Engineer: The target is small ribosomal subunit protein uS15: MYLDQKEKEDIFTKHGKGAKDTGSAEGQIALFTYRINHLTGHLKKNRKDYNTERSLVKLVGKRRSLLDYLTKKDVLRYRAIVKELGLRK

The starting antibody Fv is: VH: QVQLQQPGAELVRPGASVKLSCKASGYIFTEYLMNWFKQRPDQGLEWIGRIIPVNDIAHYNQKFKDKAILTVDRSSSTAYMQLSSLTSEDSAVYYCTRENVSDDDDYYLDYWGQGTSVTVSS VL: DVVMTQTPLSLPVSLGDQASISCRSSQTVVDSDGNTYLHWYLQKPGQSPKLLIYKVSNRASGVPDRFSGSGSGTDFTLKISRVEAEDLGVYFCSQSLQTTLTFGGGTKLEIK

The predicted pose of the binder on its target:
């Protein structure tokens, strides 16, 4: 597994409300971003991995759903996490 | 309303290159895969390749590896296919088509462009 | 590559008849997840293909219930219970299990 529990906890500590805050929108968006970047790196090495292509695009959609939720709930939190993770443009 | 807009026709000379466009609208471009197909009048559909718009990574049918280059412009939600060293065998209708990647794992081609008819004439 | 073989190549029918189209794959299109990635498309004259049936038997949105799909393993069938004039065109089966997407050669449905 490319993410162990400590790595997930570090993501939620940095972007969420703490290591145990696995439900925060910001933490989940950060987790999906990490996974998307990991799969992108994998595809650069293994260009014939169709399952990884599909999984990557699914994660993009899931992250978008959370970003849409956050935009509707609190646009300032949305802007902060987008800037923090470099997701604009 | 999802649309994939392709130009209707291209007339090109042998040996030239052509860059075909596919402008997407009505959905978030980076959340889907984009595939390209070739269809000749008396033949079926041949898969050319697919591109992942979010990261520009493309995968090609071995047959087209030296013929086609797939790119995207995320700012205009447009996919492109460049065909090089054109011959009469490249005369065909070329389609872009969006691949469904929902959590239901359906993986079908849900929207198609209207196709660009490429004619390579001497 | 997975070769998709359709029969018949041409299928002339009268309006109201039942039509049946066969598709055979050269290897299984069933994934380890239990899903069967076999789809049917209709290409009407002068148009691009449109999804008709996905994953063997599921009708796409807006597809009438006179269309049904069945099959398993490597052998699949599309049936039209009562052919209408709007059903004219070329029917393709396809698989999306393998990296290289492949289509059958097509079956042309013609009204006599």
């Amino acid at each position: 597994m490319y993410l162990d529990q400590k790595e997930k906890e570090d993501i939620f500590t940095k972007h969420g409300k703490g290591a145990k805050d696995t439900g925060s929108a910001e933490g989940q968006i950060a987790l999906f971003t990490y996974r998307i970047n990991h799969l992108t790196g994998h595809l650069k090495k293994n260009r014939k991995d169709y399952n990884t292509e599909r999984s990557l695009v699914k994660l993009v959609g899931k992250r978008r759903s959370l970003l849409d939720y956050l935009t509707k709930k609190d646009v300032l939190r949305y802007r902060a996490i987008v800037k923090e993770l470099g997701l604009r443009k | 309303q999802v649309q994939l807009q392709q130009p209707g026709a291209e007339l090109v000379r042998p040996g030239a290159s052509v860059k075909l466009s596919c402008k997407a609208s009505g959905y978030i471009f980076t959340e889907y895969l984009m595939n390209w197909f070739k269809q000749r009048p008396d033949q079926g559909l041949e898969w050319i390749g697919r591109i992942i718009p979010v990261n520009d990574i493309a995968h090609y049918n071995q047959k087209f590896k030296d013929k086609a280059i797939l790119t995207v412009d995320r700012s205009s939600s447009t996919a492109y296919m460049q065909l090089s060293s054109l011959t009469s065998e490249d005369s065909a209708v070329y389609y872009c088509t969006r691949e469904n990647v929902s959590d239901d794992d359906d993986y079908y081609l849900d929207y198609w462009g209207q196709g660009t008819s490429v004619t390579v004439s001497s | 590559d997975v070769v998709m073989t359709q029969t018949p190549l041409s299928l002339p029918v009268s309006l109201g008849d039942q039509a049946s189209i066969s598709c055979r794959s050269s290897q299984t299109v069933v994934d380890s997840d239990g899903n069967t990635y076999l789809h049917w498309y209709l290409q009407k004259p002068g148009q691009s293909p449109k999804l008709l049936i996905y994953k063997v038997s599921n009708r796409a949105s807006g597809v009438p219930d006179r269309f049904s799909g069945s099959g398993s393993g490597t052998d699949f069938t599309l049936k039209i219970s009562r052919v209408e004039a709007e059903d004219l065109g070329v029917y393709f089966c396809s698989q999306s299990l393998q990296t290289t997407l492949t289509f059958g050669g097509g079956t042309k449905l013609e009204i006599k």

Where does it sit?

Analyst: On a largely helical, positively charged surface running from about target T40 to R64. The heavy chain loops make most of the contacts, with light CDR3 beside target Y50 and R54. Numbering is sequential along each chain, and antibody residues are labelled heavy or light. All structures and outcomes here are computed rather than measured.

Engineer: Is the design with heavy E99I and D103S predicted to bind more tightly than the start?

Analyst: No, less tightly, and its placement is uncertain. Heavy E99 hydrogen-bonds to target Y50 and forms a salt bridge with R54, and isoleucine can do neither. Heavy D103 only grazes target K58 and K62. That makes E99I the likelier cause, though the mutations aren't separated.

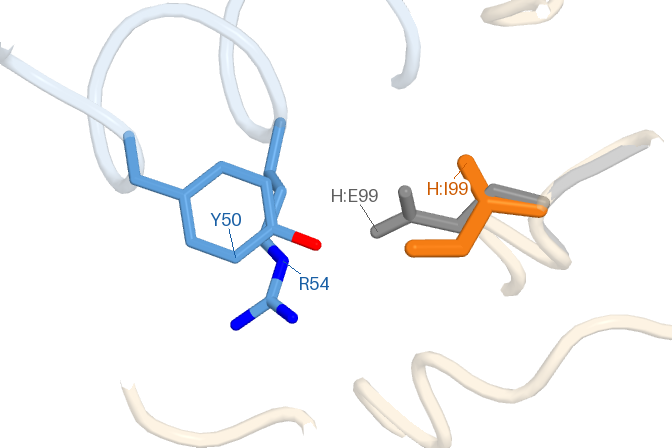
Heavy E99I laid onto the earlier pose by target Y50 and R54, with the old side chain gray, the new one orange and target residues blue. Each close-up shows one of several predicted models, with close polar atoms joined by dashes; a bond that most other predictions lack is treated as absent in the text.

Engineer: Does heavy Y107E gain or lose predicted affinity?

Analyst: It loses affinity, and no reliable pose emerges. Heavy Y107 lies against target R54 and K58 and hydrogen-bonds to K58. Glutamate complements their charge, but probably can't replace a ring resting along those long side chains.

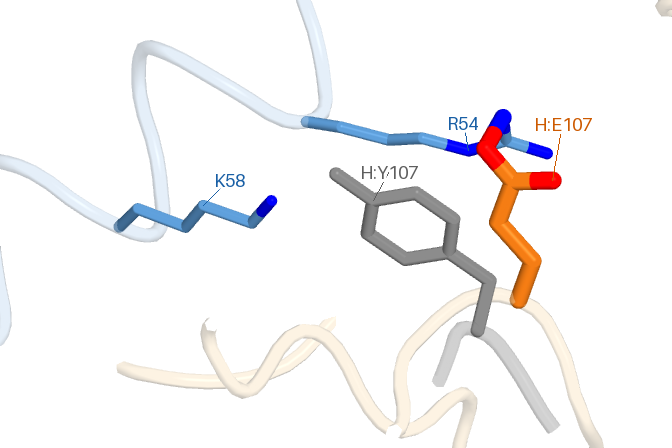
Heavy Y107E with target R54 and K58.

Engineer: How would you categorise heavy R50F?

Analyst: Affinity-reducing in the prediction, with the binding geometry unresolved. Heavy R50 rests against target Y50 and forms a salt bridge with E53. Phenylalanine offers that carboxylate no partner, which plausibly explains the loss.

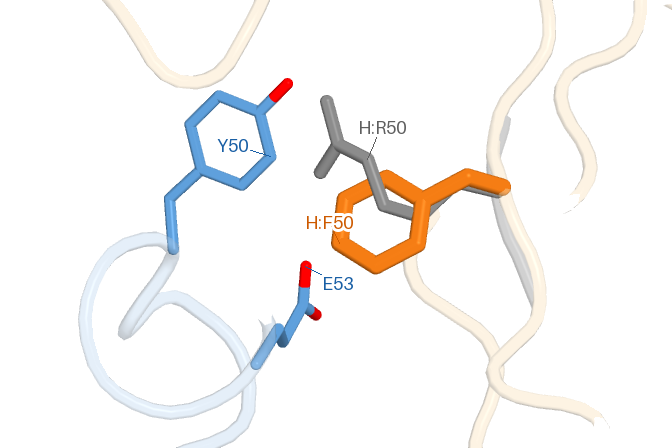
Heavy R50F laid onto the earlier pose, with target Y50 and E53.

Engineer: If I introduce light L97I and T99I, does predicted binding go down?

Analyst: Yes, it drops, and the model can't place the antibody with confidence. Light T99 sits against target Y50, while light L97 only brushes it. Isoleucine may crowd this spot, but either mutation could be responsible.

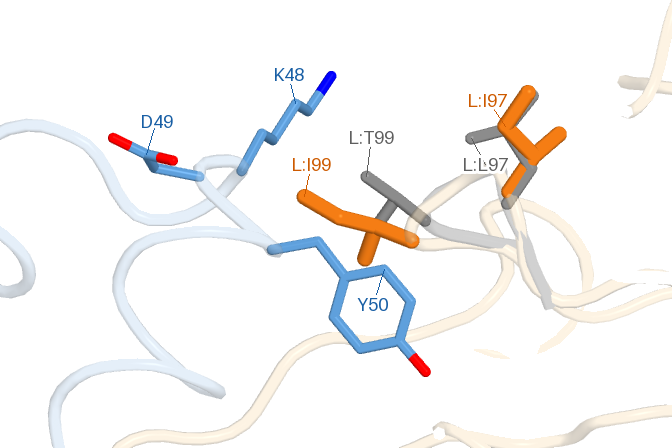
Light L97I and T99I laid onto the earlier pose, with target K48, D49 and Y50.

Engineer: What's the expected outcome of light T99S alone?

Analyst: Likely much improved, and it becomes the running best. Serine keeps the contact with target Y50, and heavy I57 gains one with target R47. Shedding a methyl group may let the loop settle more comfortably, though these contacts hardly explain so large a gain.

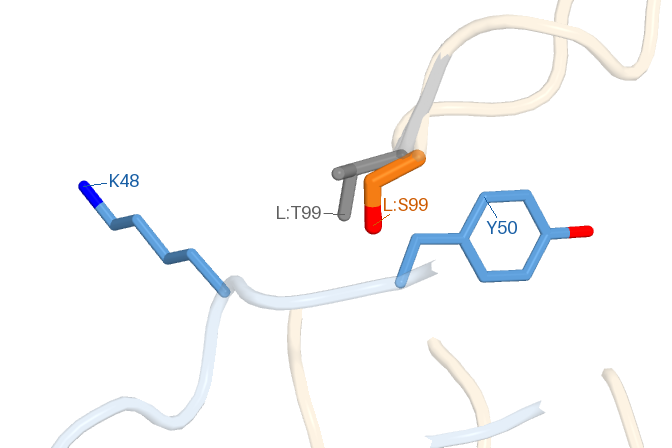
Light T99S with target K48 and Y50.

Engineer: Would light L101T disrupt binding in the model?

Analyst: Yes, predicted binding weakens. Leucine packs against target Y50, whereas the shorter, more polar threonine scarcely reaches it. That ring seems to need hydrophobic cover from this position.

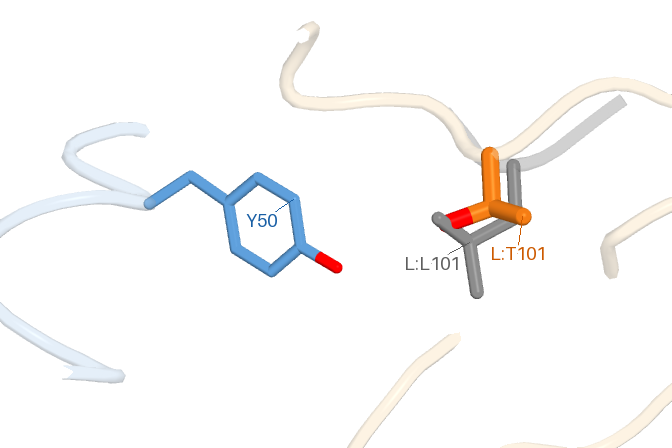
Light L101T with target Y50.

Engineer: Is heavy A58I predicted to bind more tightly than the running best?

Analyst: No, about as tightly, so alanine stays. Heavy position 58 goes from grazing target R47 to making a backbone hydrogen bond with it, while heavy H59 loses its bond to the R47 backbone. The exchange may simply cancel out.

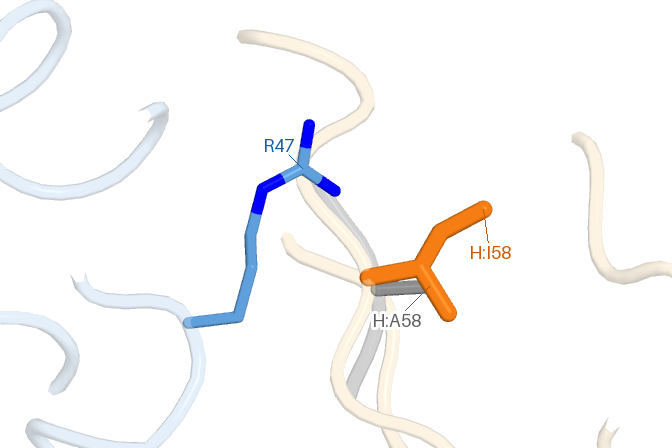
Heavy A58I with target R47.

Engineer: Does light S96L gain or lose predicted affinity?

Analyst: It gains affinity and joins light T99S in the running best. The hydrogen bond to target R54 survives, since it uses the light chain's backbone. Heavy L33 loses contact with target R54, and heavy H59 loses its bond to R47, so the contacts don't account for the improvement.

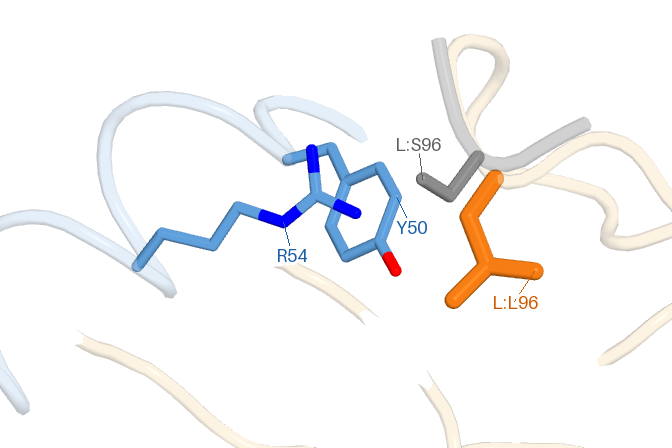
Light S96L with target Y50 and R54.

Engineer: Which category does heavy V101F fall into?

Analyst: Strongly affinity-reducing, by prediction, with no dependable pose. Heavy V101 nestles against target R54 and V57. A small hydrophobic side chain fits that helix surface, and a phenyl ring is probably too bulky.

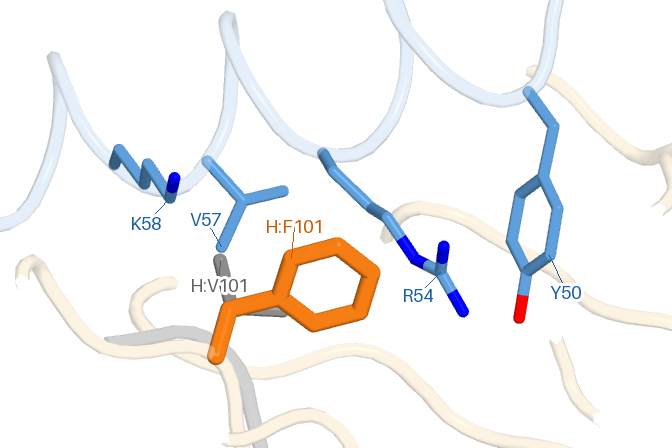
Heavy V101F laid onto the earlier pose, with target Y50, R54, V57 and K58.

Engineer: If I add heavy V54Y and light D31N, does predicted binding drop?

Analyst: No, it goes up, and both enter the running best. Valine contacts only target V60. Tyrosine packs against I36 as well, hydrogen-bonds to R63 and makes a backbone hydrogen bond with R88. Heavy L33 also regains target R54. Light position 31 has no consistent target contact before or after, so the tyrosine is the likelier contributor, although no design isolates it.

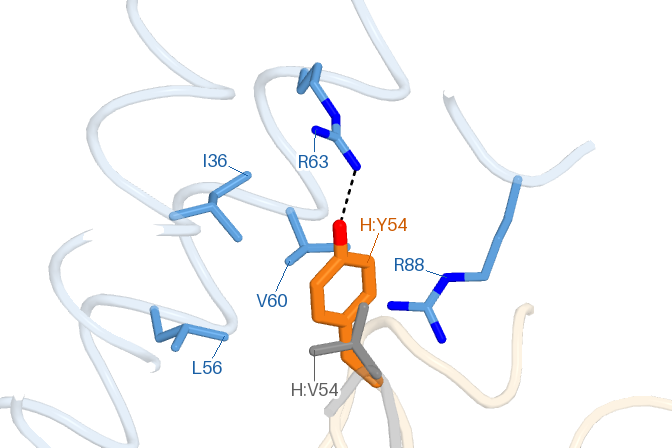
Heavy V54Y with target I36, L56, V60, R63 and R88.

Engineer: What should I expect from heavy I52L?

Analyst: Binding is likely impaired, so isoleucine stays. The side chain's contact moves from target E53 to L56 and V57. Heavy E31, L33 and I57 pick up contacts, but heavy L33 and V101 both lose target R54, and heavy E31 loses G61. The different branching may unsettle the neighbouring packing.

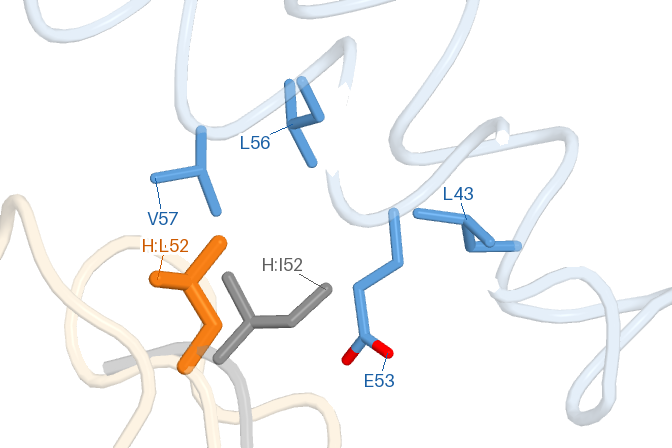
Heavy I52L with target L43, E53, L56 and V57.

Engineer: Would heavy S102D disrupt the modelled binding?

Analyst: No, it looks undisturbed, and serine is retained. Both residues only skim target K58, so the added charge finds no salt bridge. Heavy L33 slips off target R54 at no evident cost.

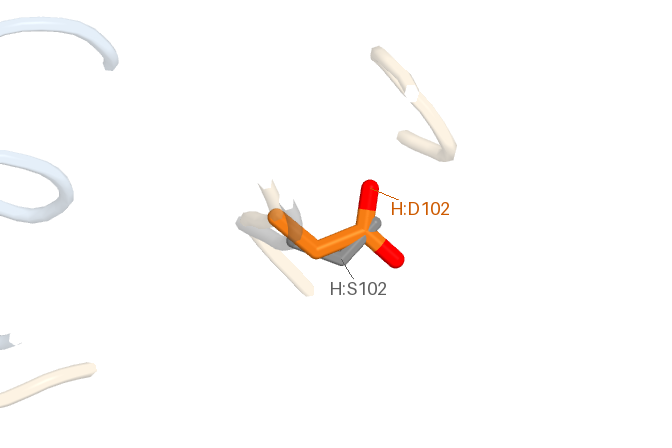
Heavy S102D, with no target residue close enough to be drawn.

Engineer: Is heavy Y107D predicted to bind more tightly than the running best?

Analyst: No, less tightly. Aspartate hydrogen-bonds to target Y50 and forms a salt bridge with R54, but gives up tyrosine's contacts with K58. Heavy E99 loses its own bridge to target R54, heavy L33 loses that residue too, and light S99 leaves Y50. The new bridge seems merely to replace an existing one, and as with glutamate, charge apparently can't make up for the ring.

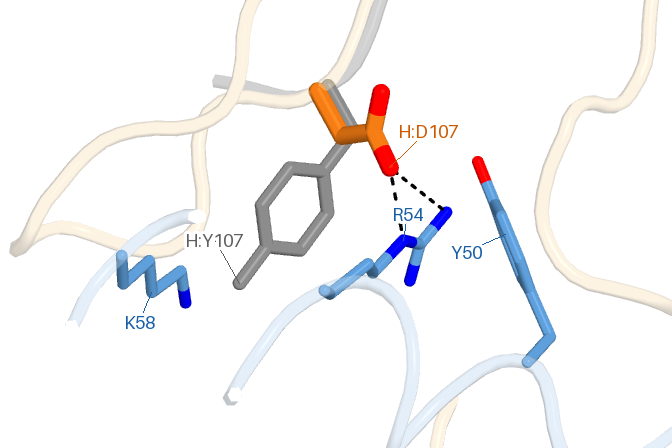
Heavy Y107D with target Y50, R54 and K58.

Engineer: Does heavy D105Y gain or lose affinity in the prediction?

Analyst: Neither; predicted affinity is roughly conserved, and aspartate stays. Its salt bridge with target K58 gives way to a glancing tyrosine contact. That bridge may be worth little, as is common when water competes for the charges.

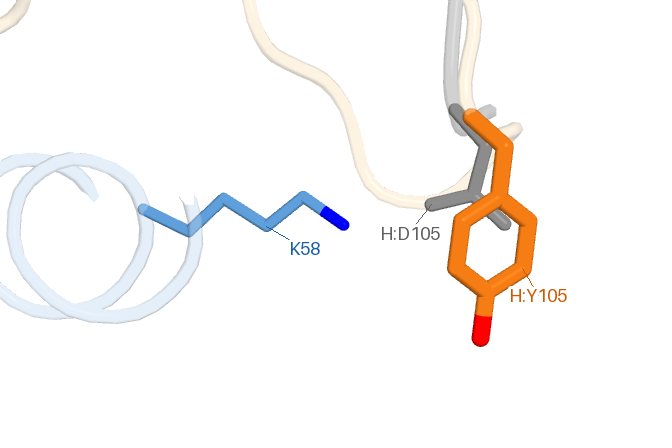
Heavy D105Y with target K58.

Engineer: How would you classify heavy R50Y?

Analyst: As strongly affinity-reducing in the model. Tyrosine hydrogen-bonds to target E53 and contacts R54, but arginine's salt bridge and packing against target Y50 are gone. Despite a few new contacts elsewhere, heavy N55 loses target T40 and heavy Y54 loses its bond to R63. Together with phenylalanine, this suggests a neutral ring can't stand in for the positive charge.

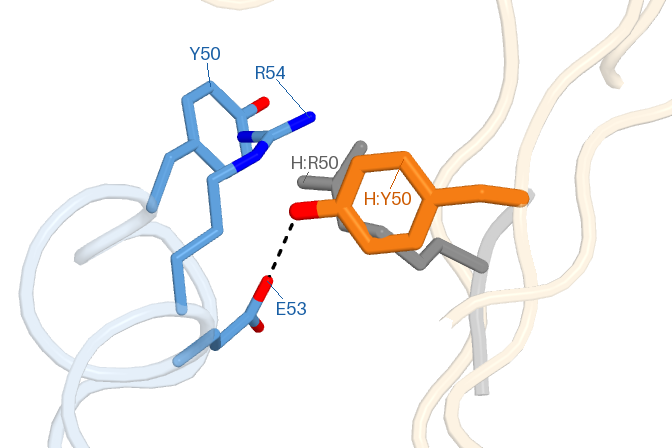
Heavy R50Y with target Y50, E53 and R54.

Engineer: And if I introduce heavy L33Y, does predicted binding go down?

Analyst: Yes, sharply. Leucine contacts target R54 and V57, while tyrosine keeps only V57. Heavy R50 loses both its E53 salt bridge and its contact with target Y50, and heavy H59 takes up those partners. Heavy Y54 also loses target I36. The larger ring probably displaces the arginine.

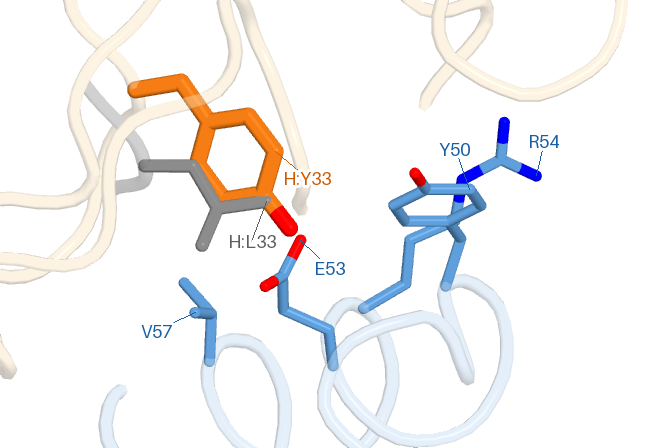
Heavy L33Y with target Y50, E53, R54 and V57.

Engineer: So which design is best overall?

Analyst: The one with heavy V54Y and light D31N, S96L and T99S. It has a confidently modelled interface and is predicted to bind far better than the start: VH: QVQLQQPGAELVRPGASVKLSCKASGYIFTEYLMNWFKQRPDQGLEWIGRIIPYNDIAHYNQKFKDKAILTVDRSSSTAYMQLSSLTSEDSAVYYCTRENVSDDDDYYLDYWGQGTSVTVSS VL: DVVMTQTPLSLPVSLGDQASISCRSSQTVVNSDGNTYLHWYLQKPGQSPKLLIYKVSNRASGVPDRFSGSGSGTDFTLKISRVEAEDLGVYFCSQLLQSTLTFGGGTKLEIK

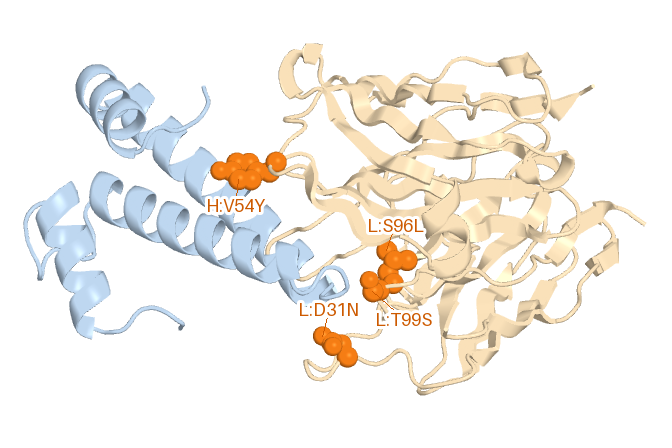
The final complex, with the target pale blue, the antibody pale orange and side chains that differ from the start as orange spheres.

Engineer: What does this target want from a binder?

Analyst: The predictions favor a charge network around target Y50, with heavy R50 pairing with target E53 and, less certainly, heavy E99 with R54. They favor tyrosine at heavy 107 along target R54 and K58, and probably at heavy 54, reaching I36, V60 and R63. Modest hydrophobic residues suit the centre: heavy L33, I52 and V101. Near target Y50, the light chain does best with a small serine at 99 and leucines at 96 and 101.

They disfavor aromatics at heavy 33, 50 and 101, acids at heavy 107, and shortening light L101. The substitutions at heavy 58, 102 and 105 make little predicted difference. Although the site is positively charged, none of the added acids helps, so preserving the existing fit appears to matter more than adding negative charge.